# Nanobody substitutions against a Synechococcales methyltransferase domain-containing protein

Target, a methyltransferase domain-containing protein from Synechococcales: MPEPELMDDPLQARAYAEADFSCGDEALIQRLQEYLISLCKIPSPGSMIVDLGCGPGNICERLQRLWPEVMVLGIDGAQAMLDHALQRQKAMAAELKRLTYRCSNLSSLVNQCVDLKCSAALVVSNSLLHHLHDPNLLWQVTKYLAAPGAFVFHRDLRRPLSTKHAIALQQKHMQEAPSILIRDYLASLHAAFTLEEVQSQLVHAGLDHLHVIEVEDRYLDVFGTI

Starting nanobody, numbered sequentially along the chain: EVQLVESGGGLVQPGGSLRLSCAASRFTFDIFIMYWVRQAPGKGLEWVSEINANNGGTKYPDSVKGRFTISRDNAKNTLYLQMNSLRPEDTAVYYCAALDITLDSGESKLKHYRGQGTLVTVSS

Folding the sequences together gives this model.
């Protein structure tokens, strides 16, 4: 059963904003850098990175710190999440000078954000795909935003083989998390796609040249040059 | 460890063709992303082509699209770059490269491999 696409509940948004995802976020950034370095796609100064479904800005902030001369745009459809992102940015304004946020649903983005067409040297998302009732929307928005020769990177959970496997993953990775995050994690695992399903989505979207790999015991990465 | 050895470079006239080969040794069970990069005199590395391990899908920058073709022969563990309609600006050292995209519990980073390169000079 798919999850709701938006996280507008203030208590849920606060729980996510306050949770310590730093280990996973740092590992994601390190892996993204390895892809970019290996494939000669490090963003140039003055270029744009777009983070789709940025939530409270964990990835956006790290990208801005990593590349201070690159513009970073975080997009999320849930204003409750962006309220936390904006508060955090204000507290760290000196470090996040080129970071901005925009509230938009993916479905609205193509029609209402004409200024963003072909604007991004790098399009990223983390934990967005499994929230989408229509996953093709992510691939169409990625194609819309990507500048010619742009790099893309999307990380998400992959669906475990069974409910027993999902519970084992939750117990391993969410040991001391608040109950609301544990419930959401299990729902996310069940809503996640398999590697084969993601490969089929990419074929349908005309993006089957992108690489799709399993990462660790619970993730997949979609990456490459658009 | 994987070793990559390029060959096939040389001097060629504008409009000519060359085929580069990259022999890979120490085959593993893992899937590698294979690609070519080049470095023109006084310039940085430029991505030239890549081939997807899963379905053989290929990608090229506009500067070489339609003229260059990447391919691999899995039986020979060899990567190729066919270069047609060569131009003076294609003069560079060409490197074969591989990215090991598997995770090994004993390793913390992706393994990246690059050969020593083969020089292509396009001059009349």
């Amino acid at each position: 059963m798919p999850e709701p696409e938006l996280m507008d509940d203030p208590l849920q948004a606060r729980a996510y904003a306050e949770a310590d995802f730093s280990c996973g976020d740092e590992a994601l950034i390190q892996r993204l850098q390895e892809y970019l370095i290996s494939l000669c796609k490090i963003p140039s100064p003055g270029s744009m990175i777009v983070d789709l479904g940025c939530g409270p800005g964990n990835i956006c902030e790290r990208l801005q710190r990593l590349w201070p001369e690159v513009m970073v745009l975080g997009i999320d459809g849930a204003q409750a999440m962006l309220d936390h992102a904006l508060q955090r940015q204000k507290a760290m304004a000196a470090e996040l000078k080129r970071l901005t946020y925009r509230c938009s649903n993916l479905s609205s983005l193509v029609n209402q954000c004409v200024d963003l067409k072909c604007s991004a040297a790098l399009v990223v998302s983390n934990s967005l795909l499994h929230h989408l009732h229509d996953p093709n929307l992510l691939w169409q928005v990625t194609k819309y935003l990507a500048a010619p020769g742009a790099f893309v990177f999307h990380r998400d959970l992959r669906r475990p083989l069974s409910t027993k496997h999902a519970i084992a993953l939750q117990q391993k990775h969410m040991q001391e998390a608040p109950s609301i995050l544990i419930r959401d994690y299990l729902a996310s695992l069940h809503a996640a796609f398999t590697l084969e399903e993601v490969q089929s989505q990419l074929v349908h979207a005309g993006l089957d040249h992108l690489h799709v790999i399993e990462v660790e015991d619970r993730y997949l990465d979609v990456f490459g040059t658009i | 460890e994987v070793q990559l050895v390029e060959s096939g470079g040389g001097l060629v006239q504008p409009g000519g063709s060359l085929r580069l080969s990259c022999a890979a040794s120490r085959f593993t069970f893992d899937i590698f992303i294979m690609y070519w990069v080049r470095q023109a005199p006084g310039k940085g590395l430029e991505w030239v082509s890549e081939i997807n391990a899963n379905n053989g899908g290929t990608k090229y920058p506009d500067s070489v699209k339609g003229r260059f073709t990447i391919s691999r022969d899995n039986a020979k563990n060899t990567l190729y770059l066919q270069m047609n309609s060569l131009r003076p600006e294609d003069t560079a050292v060409y490197y074969c490269a591989a990215l090991d995209i598997t995770l090994d519990s004993g390793e913390s980073k992706l393994k990246h491999y690059r050969g020593q390169g083969t020089l292509v000079t396009v001059s009349s």

All structures and binding effects described here are computed predictions, not measurements.

Trial 1. The binder's Glu50, in CDR2, hydrogen-bonds to target His211 and is changed to Ser. Predicted binding deteriorates sharply versus the starting design, which remains the incumbent (the best design so far). The variant cannot be placed reliably on the target. Serine is probably too short to reach the histidine as glutamate does.

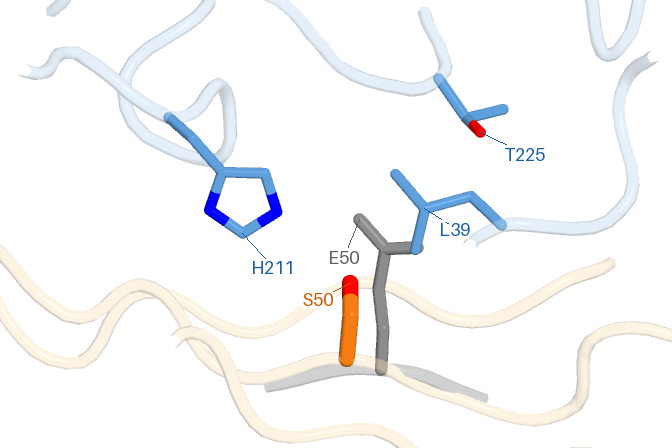
Glu50 to Ser near target Leu39, His211 and Thr225, with the old side chain gray, the new one orange and target residues blue. Here and below, any dashes link polar atoms that lie close in one sampled model; some don't hold up in repeat predictions, and the text doesn't count them.

Trial 2. Ile51 to Trp in the binder replaces a CDR2 residue that only grazes target His211. The result is likely a poorer binder than the incumbent. No dependable pose emerges, so contacts cannot explain the loss. The bulky indole may disturb CDR2, where the residues on either side both hydrogen-bond to the target.

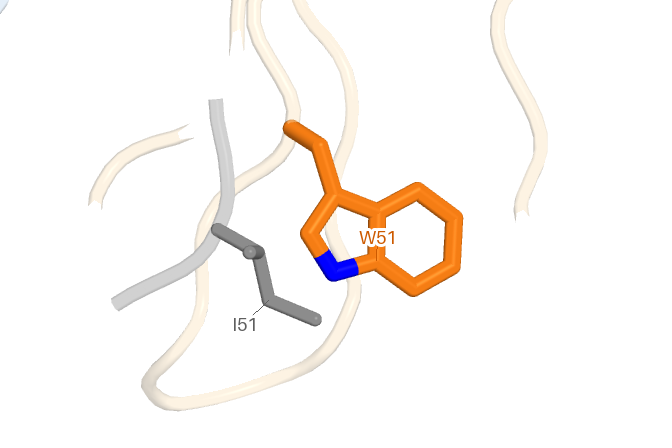
Ile51 to Trp, with no target residue near enough to draw.

Trial 3. Binder Glu50, the hydrogen-bond partner of target His211, becomes Leu. With leucine in place, predicted binding is much weaker than for the incumbent. The bound arrangement is uncertain. Leucine retains much of glutamate's bulk but has no polar group, which suggests that filling the space is not enough.

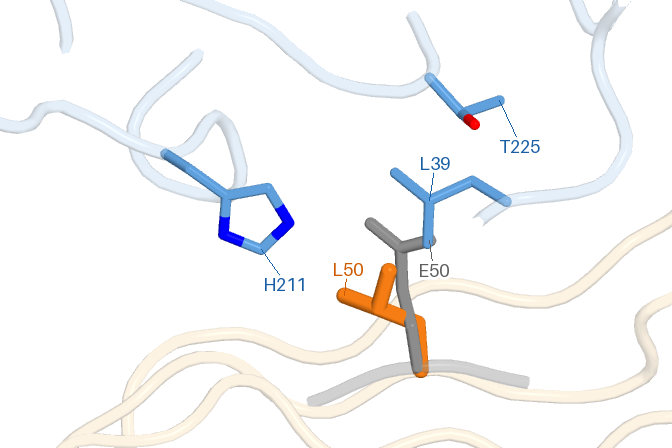
Glu50 to Leu, overlaid on the incumbent's pose, with target Leu39, His211 and Thr225.

Trial 4. Glu50 to Arg puts a positive charge where the binder's carboxylate meets target His211. Modelled binding deteriorates greatly versus the incumbent, and Glu50 stays. Again there is no trustworthy pose. Arginine is longer and donates hydrogen bonds, so all three replacements point to a need for an acceptor with glutamate's reach.

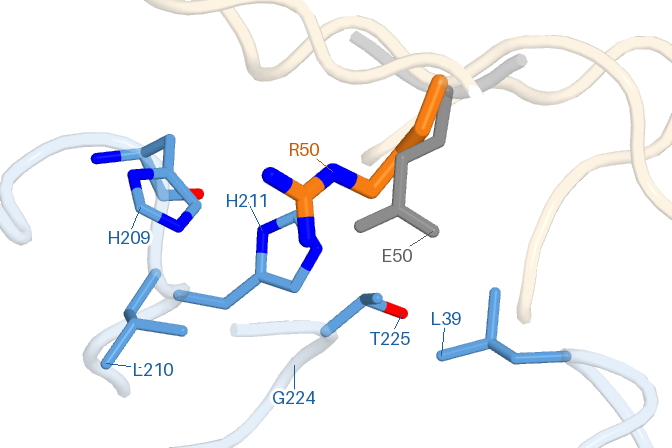
Glu50 to Arg, overlaid on the incumbent's pose, with target residues including Leu39, His209, His211 and Thr225.

Trial 5. Thr58 to His in the binder alters a CDR2 residue that brushes target His209. The variant is likely on par with the incumbent and is not kept. Histidine makes the same faint contact, suggesting that this side chain contributes little. Elsewhere, binder Asn54 loses its hydrogen bond to the target Val212 backbone and binder Leu103 leaves target Val215, at no evident net cost.

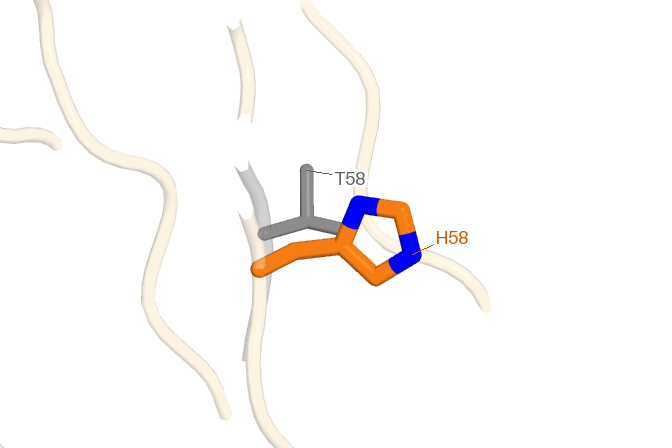
Thr58 to His, with no target residue within drawing range.

Trial 6. Binder Leu99, in CDR3, lightly touches target Tyr35 and Ser38 and becomes Met. With methionine in place, predicted binding is much stronger than for the incumbent, and the substitution is carried forward. Met99 packs against target Ser38 and Leu39, probably because its longer, unbranched chain can settle onto that helix. Binder Trp47 gains contact with target Leu39, and binder Asn52 hydrogen-bonds to the target Asp208 backbone. The binder's own Tyr35 loses its hydrogen bond to target Ser38, and its Leu103 leaves target Val215.

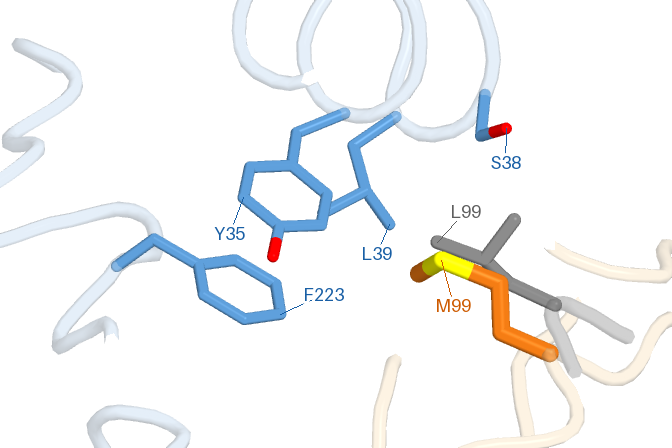
Leu99 to Met, with target Tyr35, Ser38, Leu39 and Phe223.

Trial 7. Gly57 to Ala adds a methyl group where the binder's CDR2 only skims target His209. Predicted binding improves over the incumbent, and Ala57 is kept. The alanine rests against His209, plausibly filling a small gap and stiffening the loop. Binder Met99 gains target Tyr35 and Phe223, and binder Tyr35 regains its hydrogen bond to the target Ser38 backbone. In exchange, binder Asn52 and Asn55 each lose a hydrogen bond to target Asp208, and binder Lys109 leaves target Glu34.

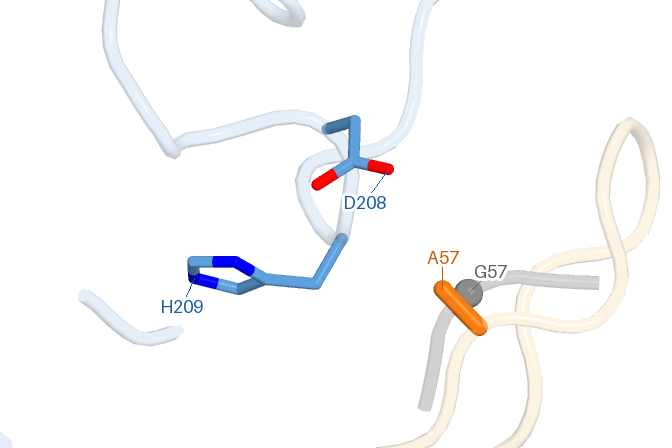
Gly57 to Ala, with target Asp208 and His209.

Trial 8. Glu107 to Ser in the binder removes a charge from a CDR3 position with no lasting target contact. The variant is likely on par with the incumbent, which stands. Ser107 just reaches target Glu216, while binder Met99 loses its contact with target Tyr35. The position seems too peripheral for this change to matter.

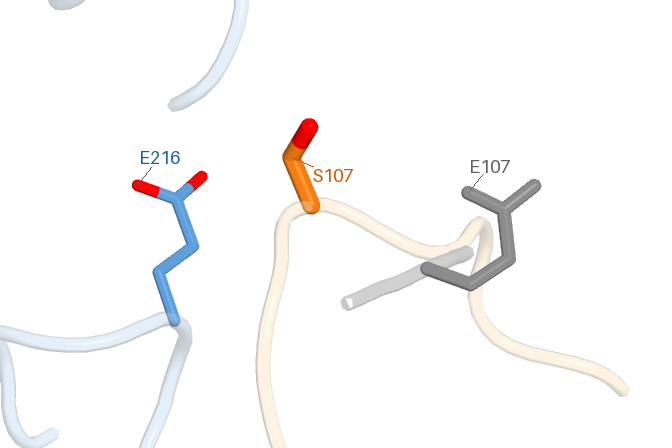
Glu107 to Ser beside target Glu216, with the incumbent overlaid on the variant's pose.

Trial 9. Binder Leu110, in CDR3, becomes Pro. The leucine lies against target Arg31, Glu34 and Tyr35, and its backbone hydrogen-bonds to Glu34. With proline in place, computed binding is weaker than for the incumbent. Only the packing against Glu34 survives. Proline has less reach and no backbone NH to donate, which probably accounts for the loss.

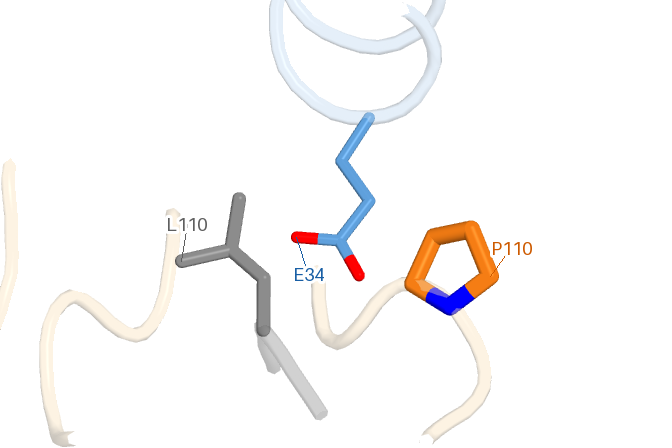
Leu110 to Pro beside target Glu34, with the incumbent overlaid on the variant's pose.

Trial 10. Leu110 to Gly removes the binder side chain that covers target Arg31, Glu34 and Tyr35. Predicted binding deteriorates versus the incumbent. Glycine holds no steady contact, and the missing packing is the likely cause. Binder Lys111 gains a salt bridge to target Glu34 but also nears the like charge of target Arg31, as binder Asp104 does with target Glu216.

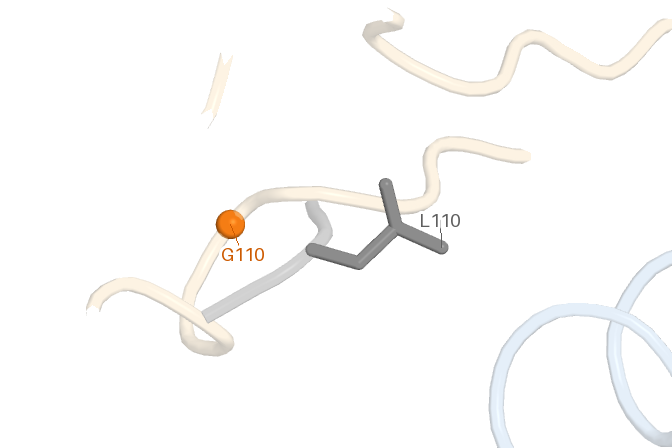
Leu110 to Gly, with the incumbent overlaid on the variant's pose and no target residue near enough to draw.

Trial 11. His112 to Thr in the binder shrinks a CDR3 residue in marginal contact with target Ser38. The result is likely a better binder than the incumbent and takes its place. Thr112 touches Ser38 just as lightly, so the contacts do not explain the gain. A small, beta-branched residue might better support the loop's bound shape.

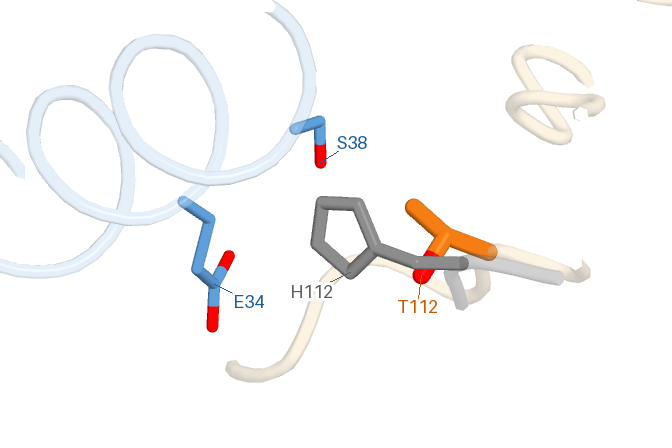
His112 to Thr, with target Glu34 and Ser38.

Trial 12. Leu110 to Gly is repeated in the binder that now carries Thr112, where the leucine still covers target Arg31, Glu34 and Tyr35. With glycine in place, expected binding is weaker than for the incumbent. This time the backbone hydrogen bond to Glu34 persists, which suggests that the leucine side chain matters in itself. Binder Thr112 gains a hydrogen bond to target Ser38, while binder Asn54 loses its bond to the target Val212 backbone.

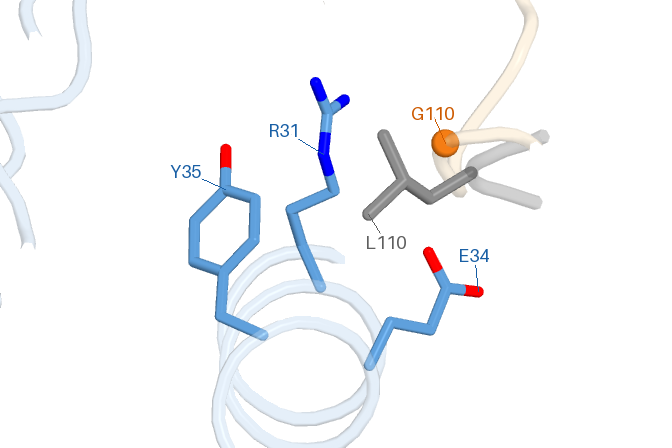
Leu110 to Gly, with target Arg31, Glu34 and Tyr35.

Trial 13. Met99 to Leu restores the binder's starting residue where methionine nestles against target Tyr35, Leu39 and Phe223. Modelled binding deteriorates versus the incumbent, so Met99 stays. Leucine only grazes target Tyr35 and Ser38, supporting the idea that this hydrophobic patch calls for methionine's reach. Binder Trp47 also loses contact with target Cys40, and binder Asn54 its hydrogen bond to target Val212.

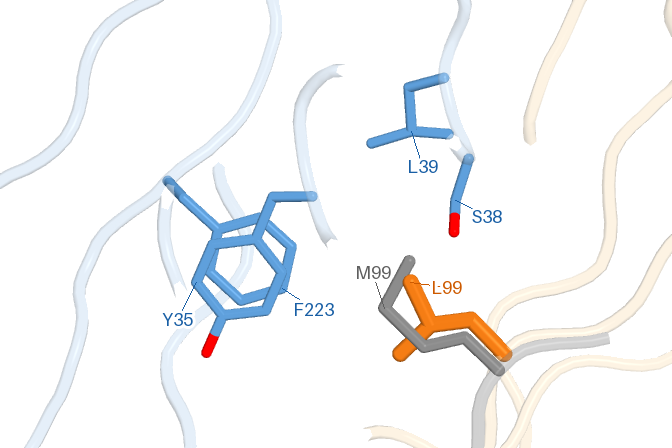
Met99 to Leu, with target Tyr35, Ser38, Leu39 and Phe223.

Trial 14. Leu110 to Arg in the binder puts a charged side chain where leucine meets target Arg31, Glu34 and Tyr35. The variant is likely a far poorer binder than the incumbent. Arginine finds no stable contact, even with Glu34 nearby; it probably fits the leucine's site badly and may be repelled by Arg31. Binder Ser105 gains a hydrogen bond to target Arg31, and binder Trp47 loses contact with target Cys40.

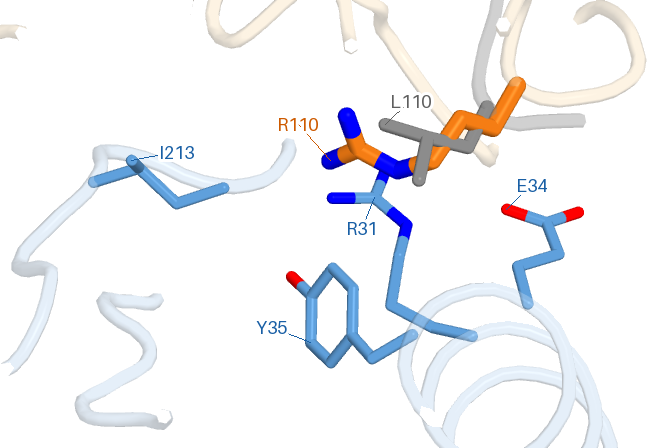
Leu110 to Arg, with target Arg31, Glu34, Tyr35 and Ile213.

The best design overall is the incumbent from trial 11. It carries Gly57 to Ala, Leu99 to Met and His112 to Thr, has a confidently modelled interface, and is predicted to bind far better than the starting nanobody.

Final sequence: EVQLVESGGGLVQPGGSLRLSCAASRFTFDIFIMYWVRQAPGKGLEWVSEINANNGATKYPDSVKGRFTISRDNAKNTLYLQMNSLRPEDTAVYYCAAMDITLDSGESKLKTYRGQGTLVTVSS

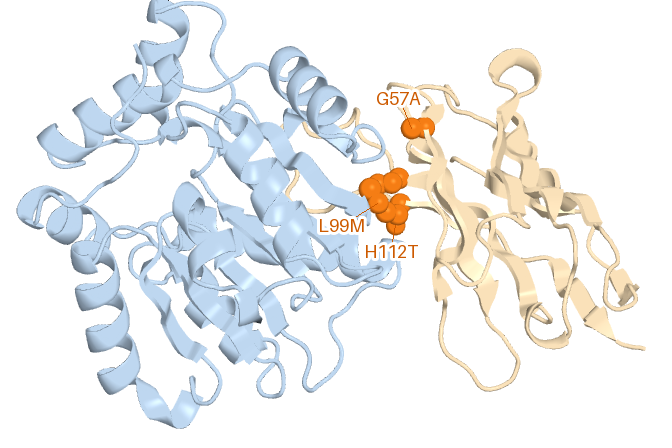
The whole final complex, with the target pale blue, the binder pale orange and the side chains that differ from the start as orange spheres.

The predictions favor a binder that engages two neighbouring parts of this target. The first is the helix bearing Arg31 to Leu39, together with nearby Cys40 and Phe223, where hydrophobic packing is preferred. The binder does best here with a long, flexible Met at position 99 and a Leu at 110 whose backbone can hydrogen-bond to target Glu34. Binder Tyr35, Val37 and Trp47 also pack in this region, although no trial varies them.

The second is the target's loop and strand from Asp208 to Val215. Here the predictions favor Glu at binder position 50 to hydrogen-bond with target His211, and Ala over Gly at 57 against target His209. Binder Asn52, Asn54, Asn55 and Lys59, also unvaried, hydrogen-bond to the target's backbone. At the edge of the interface, Thr is preferred to His at binder position 112 for unclear reasons, while the substitutions at 58 and 107 make little difference. The binder changes to avoid, on these predictions, are Ser, Leu or Arg at 50, Trp at 51, a return to Leu at 99, and Pro, Gly or especially Arg at 110.